# Fitting a nanobody to a PadR-like regulator

How can a binder satisfy a surface where hydrophobic side chains, charges and backbone groups lie side by side? Covering the nonpolar parts is usually favorable, but any polar group that loses its water needs a new partner. That is the problem posed by this patch of helices, strands and loops on a PadR-like family transcriptional regulator from Halorientalis.

All structures and outcomes here are computed predictions, with no binding measurements behind them.

Target sequence: MSQSESPTHDDVSATDLSTFEKEVLFAITEIEAAGDEPYGLAIKSRLEDQLKMDVNHGRLYPNLDELVERGLIEKSELDKRTNEYSLTGAGKQLITEYAQRLEALAEKL

Starting nanobody: ELQLVESGGGLVQAGGSLTVSCAASGDISSILIMGWSRQAPGKERELVAEIESSGSTSYADTVKGRFTISRDNAKNTLYLQMNSLKPEDTAMYYCAALENEKGFEFDHWGQGTQVTVSG

A model of the two together, with the target as the first chain:
């Protein structure tokens, strides 16, 4: 399918994301659920724990920017030198729909 | 305030090699991430290489196998060894550091050193 439609964030589904992009959303979700601030190095650290591998800043940073551009996370100033990346309503909906899909699949086991 | 000053740029023929250096005004041993970015005229700045305090490195696909980043904490200096240079490598090369423990964007930048590859 051509990706020629206008850039609207409502068009993004979990099947449009790479495995790594989904893991980034999961990491942000876990940080927020713990009541912590999802700044970039916290996300990097969380991802490394989840994936059991090094996650370079140069790999993660463009993925965060892409997820912001798609409207799934929102970049905001935590302070003058620190940004945080929070799930948007669209991001939460995407995760919820993905979870429902996985639950339905698991019920067939 | 951490100051970063690049040097070693210049004119080099295609296929040649060049090392650019970045002298820091303070101790770099505790800086988590340092790197090199470059900007060609009319193009966006792009990350070329980075090195973490752990020693872990990463490179842009366009330079893998040709460029090597390293840091000498005793001299507070970051290096970029550039081999097999191509005209497409022509750019202003900037040294950068991420000092803020909670940040994710480089928060210190040098003024840049020009690398020009002819041929």
């Amino acid at each position: 399918m051509s990706q020629s439609e206008s850039p609207t964030h409502d068009d993004v589904s979990a099947t449009d994301l790479s495995t790594f992009e989904k893991e980034v959303l999961f990491a942000i979700t876990e940080i927020e659920a713990a009541g912590d601030e999802p700044y970039g190095l916290a996300i990097k650290s969380r991802l490394e724990d989840q994936l059991k591998m090094d996650v370079n800043h140069g790999r993660l940073y463009p993925n965060l920017d892409e997820l912001v551009e798609r409207g799934l996370i929102e970049k905001s100033e935590l302070d003058k030198r620190t940004n945080e990346y929070s799930l948007t309503g669209a991001g939460k909906q995407l995760i919820t729909e993905y979870a429902q899909r996985l639950e339905a699949l698991a019920e067939k086991l | 305030e951490l100051q970063l000053v690049e040097s070693g740029g210049g004119l080099v023929q295609a296929g040649g090699s060049l090392t650019v250096s970045c002298a820091a005004s303070g101790d770099i041993s505790s800086i988590l991430i340092m790197g090199w970015s470059r900007q060609a005229p009319g193009k966006e700045r792009e990350l070329v290489a980075e090195i973490e305090s752990s020693g872990s490195t990463s490179y842009a696909d366009t330079v893998k196998g040709r460029f090597t980043i390293s840091r000498d904490n005793a001299k507070n200096t970051l290096y970029l060894q550039m081999n097999s240079l191509k005209p497409e490598d022509t750019a202003m090369y900037y040294c950068a550091a991420l000092e803020n423990e909670k940040g994710f964007e480089f928060d210190h930048w040098g003024q840049g050193t020009q690398v020009t590859v002819s041929g």

Numbering is sequential along each chain and follows no antibody scheme. Residues belong to the nanobody unless marked as the target's. Each mutant is built on and compared with the baseline, the best design so far.

## 1. E50D/S56P

Q: Should I expect E50D/S56P to boost binding?

A: No, expect a decline. In CDR2, E50 hydrogen-bonds to target H57 and G58, and S56 to target N56. The mutant has no reliable modelled pose and is dropped. Aspartate may be too short, or proline may cost a bond and constrain the loop.

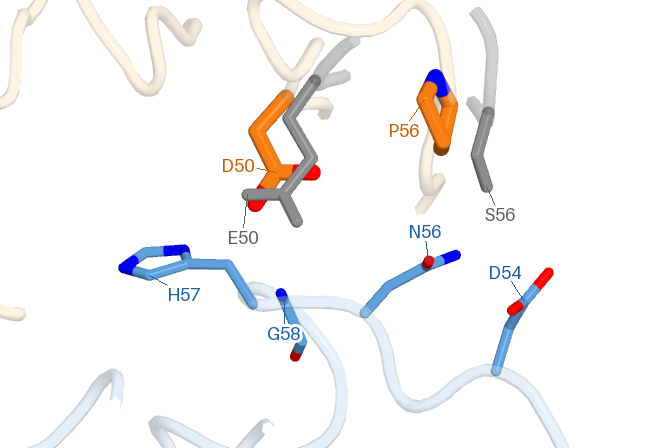
E50D/S56P, with old side chains in gray, new ones in orange and target D54, N56, H57 and G58 in blue. Only one of the repeated predictions is pictured each time, with dashes for its possible hydrogen bonds; a bond that most other predictions lack is treated as absent in the text.

## 2. T57I/G103S

Q: Does T57I/G103S damage the interface?

A: No, it is predicted to benefit binding. CDR2 position 57 only grazes target N56 either way. In CDR3, the glancing contacts of G103 give way to hydrogen bonds from the S103 backbone to target R81 and N83. K102 also pairs backbones with target N83, although N100 loses its bond to target T82. Better backbone pairing is a plausible cause, but neither edit is tested alone. Both enter the baseline.

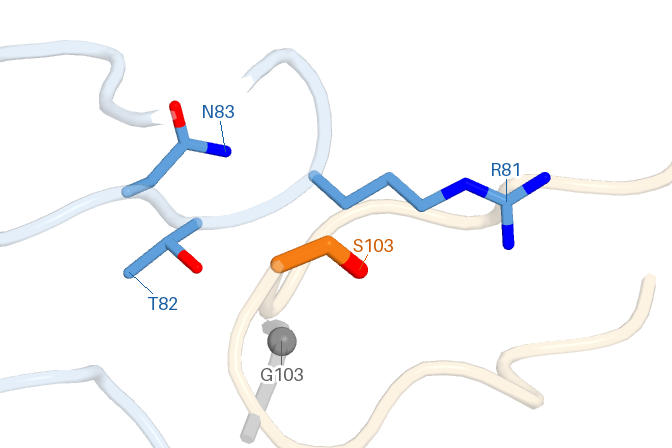
G103S beside target R81, T82 and N83.

## 3. S53K

Q: Pick the word for the S53K mutant's binding: stronger or weaker?

A: Stronger, by prediction. Neither serine nor lysine keeps a lasting contact with the target from this CDR2 position. A hydrogen bond appears elsewhere, between E101 and target Y39, but the local contacts do not explain the gain. K53 is carried forward.

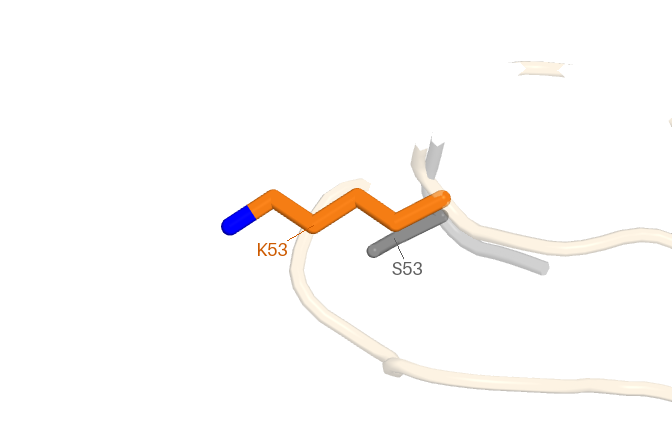
S53K, with no target residue near enough to draw.

## 4. S56Y/E105I

Q: Would S56Y/E105I make this nanobody worse at binding, or better?

A: Far worse, as modelled. S56 hydrogen-bonds to target D54 and N56, while E105 in CDR3 bonds to target Y61 and forms a salt bridge with target K75. The mutant cannot be placed with confidence. Isoleucine cannot supply those polar interactions, and tyrosine may be too bulky, so either could be responsible.

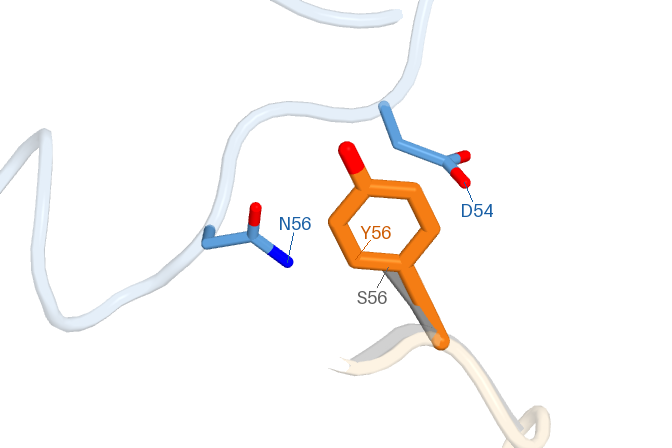
S56Y laid onto the baseline's pose, near target D54 and N56.

## 5. L98Y

Q: Does L98Y confer improved recognition of the target?

A: No, predicted recognition worsens sharply. L98 in CDR3 only brushes target H57, yet tyrosine here leaves no convincing bound arrangement. A light contact need not mean spare room: the larger ring may crowd the interface or disturb the loop.

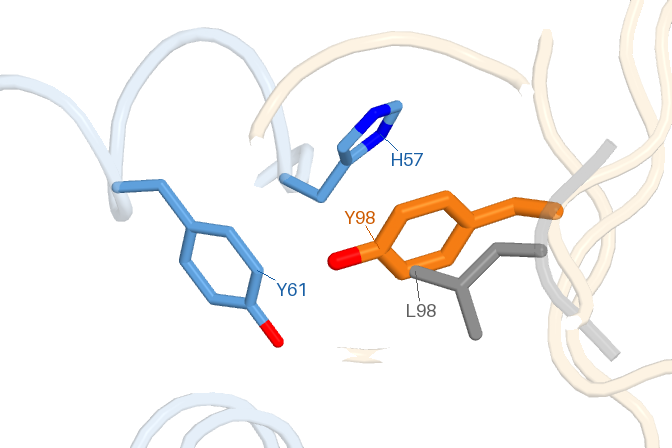
L98Y near target H57 and Y61.

## 6. F104T

Q: Should I expect F104T to boost binding?

A: No, expect a steep decline. F104 in CDR3 nestles among target G40, L41, H57, L60, Y61 and L64, all in helices, and its backbone bonds to target H57. No dependable pose emerges with threonine, which is probably too small and polar for this largely hydrophobic pocket.

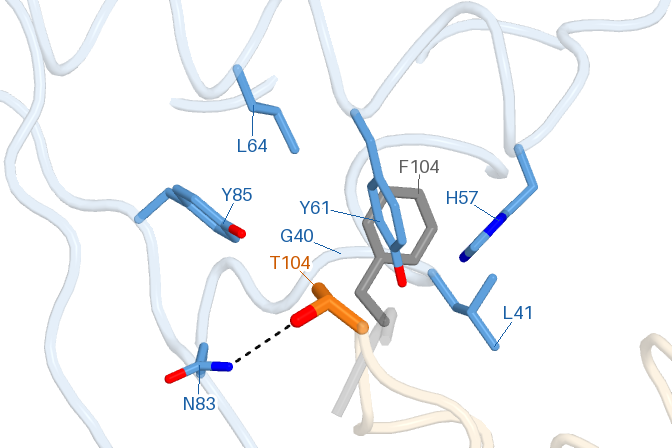
F104T with target residues including L41, H57, Y61 and L64.

## 7. S103D/F106H

Q: Can you tell me whether S103D/F106H damages the interface?

A: Yes, binding is predicted to suffer greatly. The S103 backbone bonds to target R81 and N83, and its CDR3 neighbor F106 rests against target H57. The mutant's placement is uncertain. A new charge may upset the backbone pairing, or the more polar histidine may pack less well.

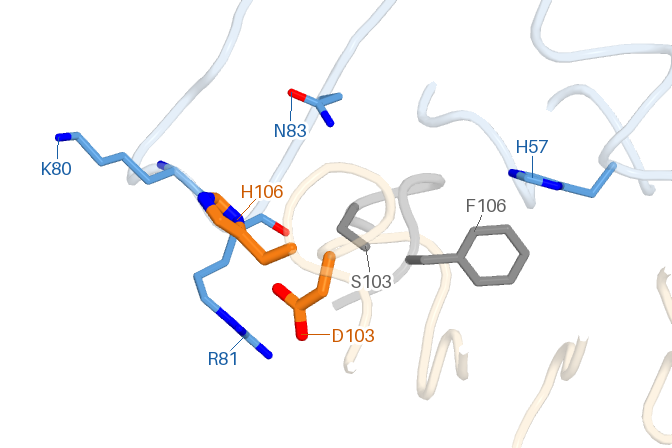
S103D/F106H laid onto the baseline's pose, with target H57, K80, R81 and N83.

## 8. F104I

Q: Which word fits the F104I mutant's binding: stronger or weaker?

A: Much weaker, the prediction says. Isoleucine keeps the hydrophobic character of F104, yet gives no trustworthy pose. This suggests that the pocket by target L41, Y61 and L64 also needs the reach and flat shape of the ring.

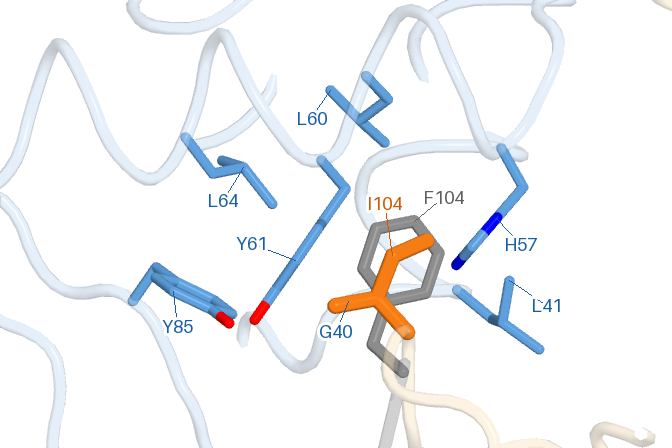
F104I with target residues including L41, L60, Y61 and L64.

## 9. S58F/E105D

Q: Hypothetically, would S58F/E105D make binding worse or better?

A: Far better, as computed. In CDR2, S58 lies against target N56, whereas F58 also covers target G58 and R59. D105 keeps the glutamate's interactions with target Y61 and K75 and adds a hydrogen bond to target N83. Framework L47 now meets target G58, while E101 loses its bond to target Y39. Broader packing and a better-fitting acid may both contribute. The pair joins the baseline.

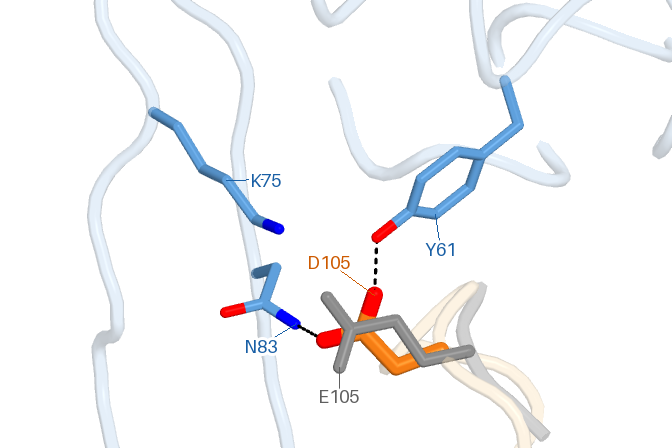
E105D with target Y61, K75 and N83.

## 10. I33Y/F104V

Q: Does I33Y/F104V improve recognition of the target?

A: No, modelled recognition becomes much poorer. I33 in CDR1 leans on target H57, and F104 fills the helical pocket. The mutant finds no well-defined pose. Given mutants 6 and 8, losing the ring could suffice, so this says little about tyrosine at 33.

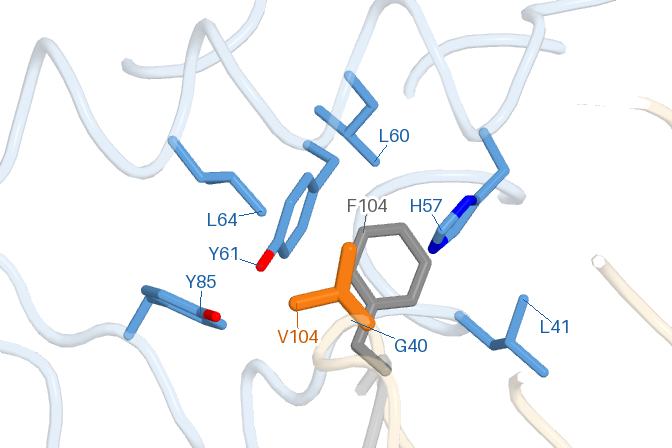
F104V with target residues including G40, L41, Y61 and L64.

## 11. D105K

Q: Should I expect a boost in binding from D105K?

A: No, expect a large decline. Lysine still lies against target Y61, but the hydrogen bonds to target Y61 and N83 vanish, along with the salt bridge to target K75. The charge reversal probably replaces attraction to that lysine with repulsion.

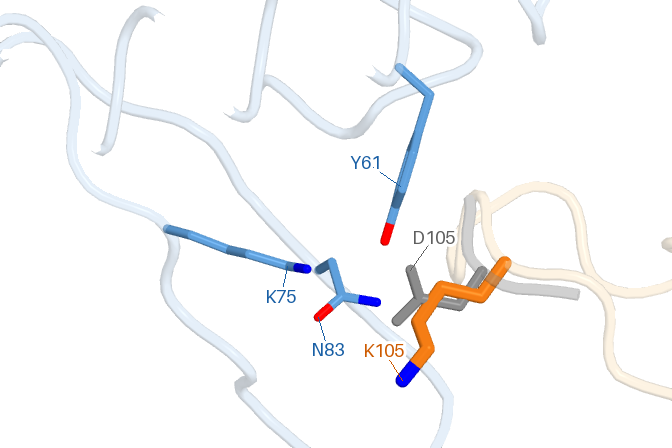
D105K with target Y61, K75 and N83.

## 12. E50Q

Q: Does E50Q harm the interface?

A: Yes, predicted binding suffers badly. Glutamine keeps the contacts with target H57 and the backbone of target G58, so these do not explain the drop. Elsewhere, E52 trades a bond to target N56 for one to the target H57 backbone, S103 loses its pairing with target R81, and D105 comes near the like-charged target E77. The negative charge at 50 may help hold the wider interface in position.

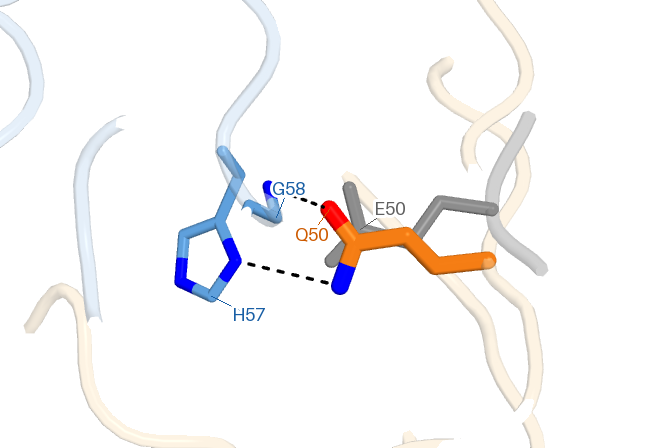
E50Q beside target H57 and G58.

## 13. I57T/S103G

Q: Is the I57T/S103G mutant's binding stronger or weaker?

A: Weaker, as predicted. This undoes mutant 2. Position 57 still only skims target N56, but G103 lacks the backbone bonds to target R81 and N83, and K102 stops pairing with target N83. Contacts regained by L98, N100 and F104 apparently fail to compensate. Glycine may leave the loop too flexible, though the edits again come together. I57 and S103 stay.

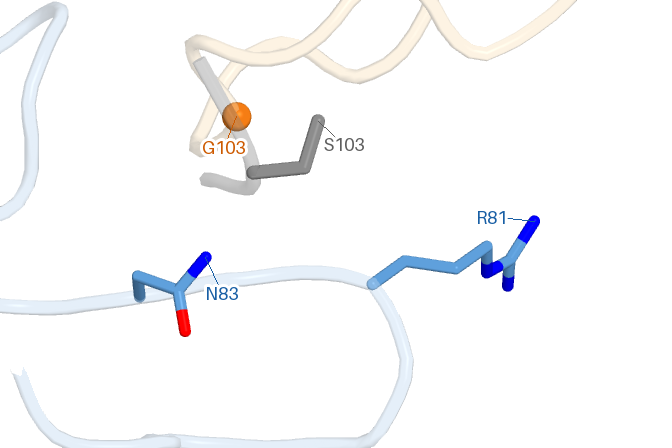
S103G beside target R81 and N83.

## 14. I33H/S56G

Q: Would I33H/S56G make this a worse binder or a better one?

A: Much worse, by prediction. The edits replace the hydrophobic side chain against target H57 and remove the hydroxyl that bonds to target N56. With no credible pose for the mutant, the loss could stem from either or both.

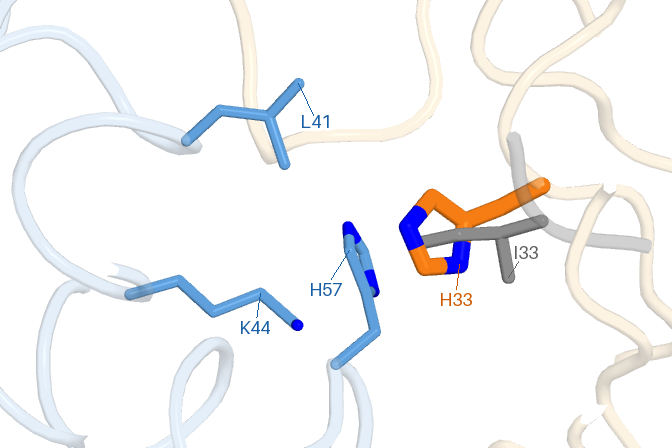
I33H near target L41, K44 and H57.

## 15. K102Q/D105Y

Q: Does K102Q/D105Y confer better recognition?

A: No, computed recognition falls steeply. Q102 still packs against target Y39 and T82, and Y105 hydrogen-bonds to target D65, K75 and Y85. However, the salt bridges to target E37 and K75 disappear, as do the backbone bonds from positions 102 and 103 to target R81 and N83. The new bonds seem a poor exchange for charge and backbone pairing.

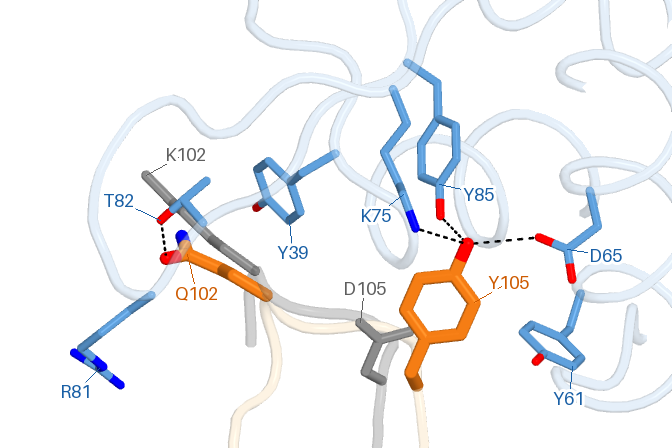
K102Q/D105Y with target residues including Y39, D65, K75, T82 and Y85.

## 16. F104V

Q: Should I expect F104V alone to boost binding?

A: No, expect a severe decline. Valine gives up the pocket contacts, instead touching target N83 and pairing backbones with target R81. N100 loses its bond to target R81, and K102 and S103 lose theirs to target N83. The ring therefore appears to anchor the surrounding loop too.

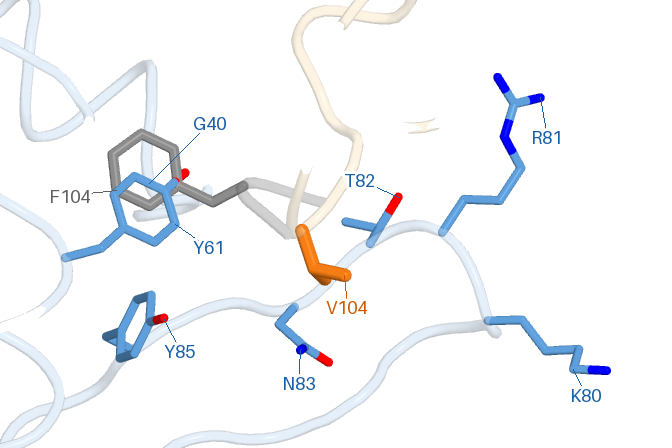
F104V with target residues including G40, Y61, R81 and N83.

## 17. F58Q/N100E

Q: Would you say F58Q/N100E damages the interface?

A: Yes, binding is expected to suffer heavily. F58 covers target N56, G58 and R59, while N100 in CDR3 bonds to the target R81 backbone. The mutant yields no reliable complex. Glutamine lacks the broad aromatic face, and glutamate cannot donate a hydrogen bond as asparagine can; either may matter.

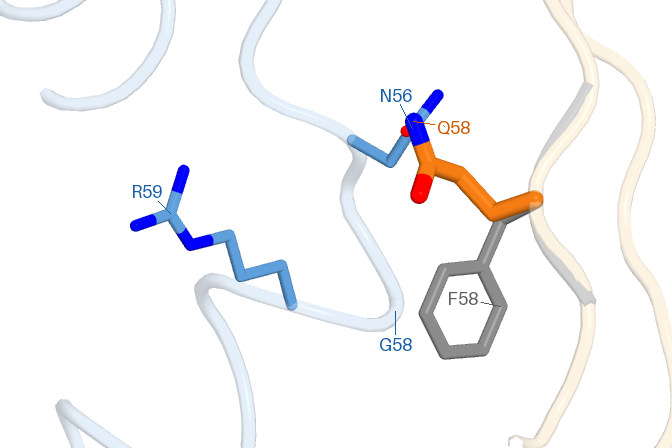
F58Q laid onto the baseline's pose, with target N56, G58 and R59.

## 18. K102Y

Q: Pick the word for binding with K102Y: stronger or weaker?

A: Neither; it is predicted to be about equal. Tyrosine loses the salt bridge to target E37 but preserves the packing against target Y39 and T82 and the backbone pairing with target N83. The charge seems dispensable when those remain. The baseline keeps K102.

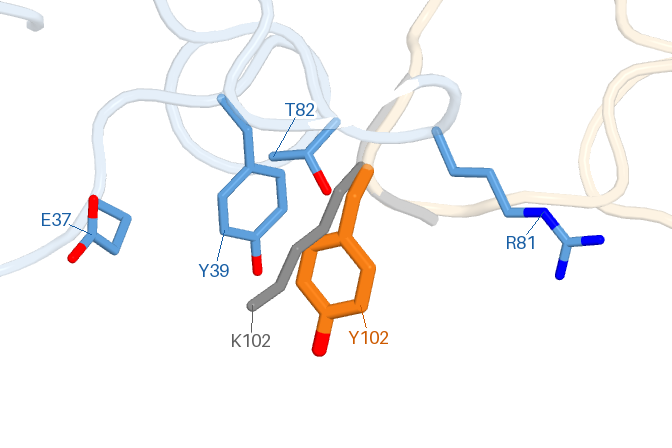
K102Y with target E37, Y39, R81 and T82.

## 19. I33Q

Q: Hypothetically, would I33Q make binding worse or better?

A: Far worse, as modelled. I33 sits against target H57, and with glutamine the nanobody has no clear docking position. A flexible, polar side chain is probably a poor substitute for this compact hydrophobic one.

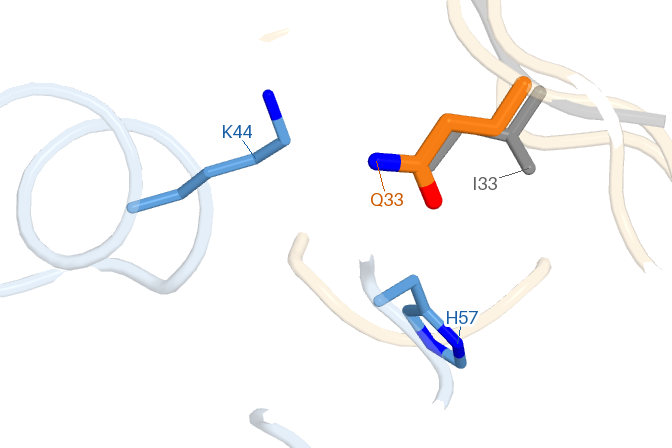
I33Q near target K44 and H57.

## What this target wants

The best design overall is mutant 9, which carries S53K/T57I/S58F/G103S/E105D. Its interface is confidently modelled, and it is predicted to bind far better than the starting nanobody.

Final sequence: ELQLVESGGGLVQAGGSLTVSCAASGDISSILIMGWSRQAPGKERELVAEIEKSGSIFYADTVKGRFTISRDNAKNTLYLQMNSLKPEDTAMYYCAALENEKSFDFDHWGQGTQVTVSG

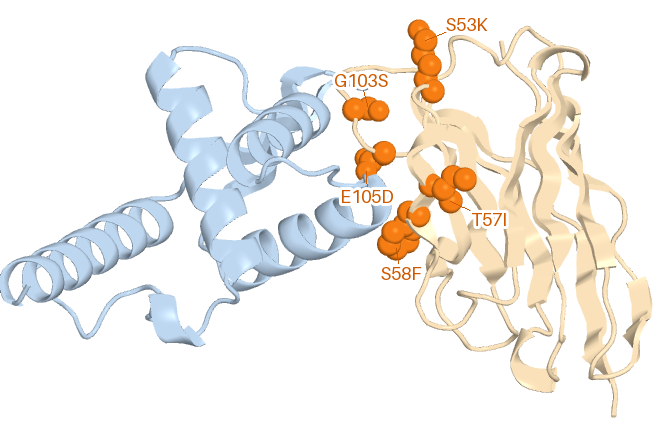
The whole final complex, with the target in pale blue, the binder in pale orange and side chains that differ from the start as orange spheres.

The predictions favor phenylalanine at 104 in the target's helical pocket, with an acid at 105 facing target Y61 and K75. Around target H57, they favor hydrophobic I33 and negatively charged E50. Single edits support each of these choices.

Paired edits give less direct support for aromatic F58 over target N56, G58 and R59, for aspartate as the acid at 105, and for S103, alongside I57, in a loop that pairs backbones with target R81 and N83. The favored design also keeps the small polar S56 and N100 for hydrogen bonding and aromatic F106 against target H57. K53 helps for no evident structural reason, and position 102 accepts lysine or tyrosine.

The predictions argue against smaller, nonaromatic side chains at 104, a positive charge at 105, a neutral amide at 50 or 33, and a bulky tyrosine at 98. They favor designs that keep the pocket filled, the key acids in place and the CDR3 backbone paired with the target.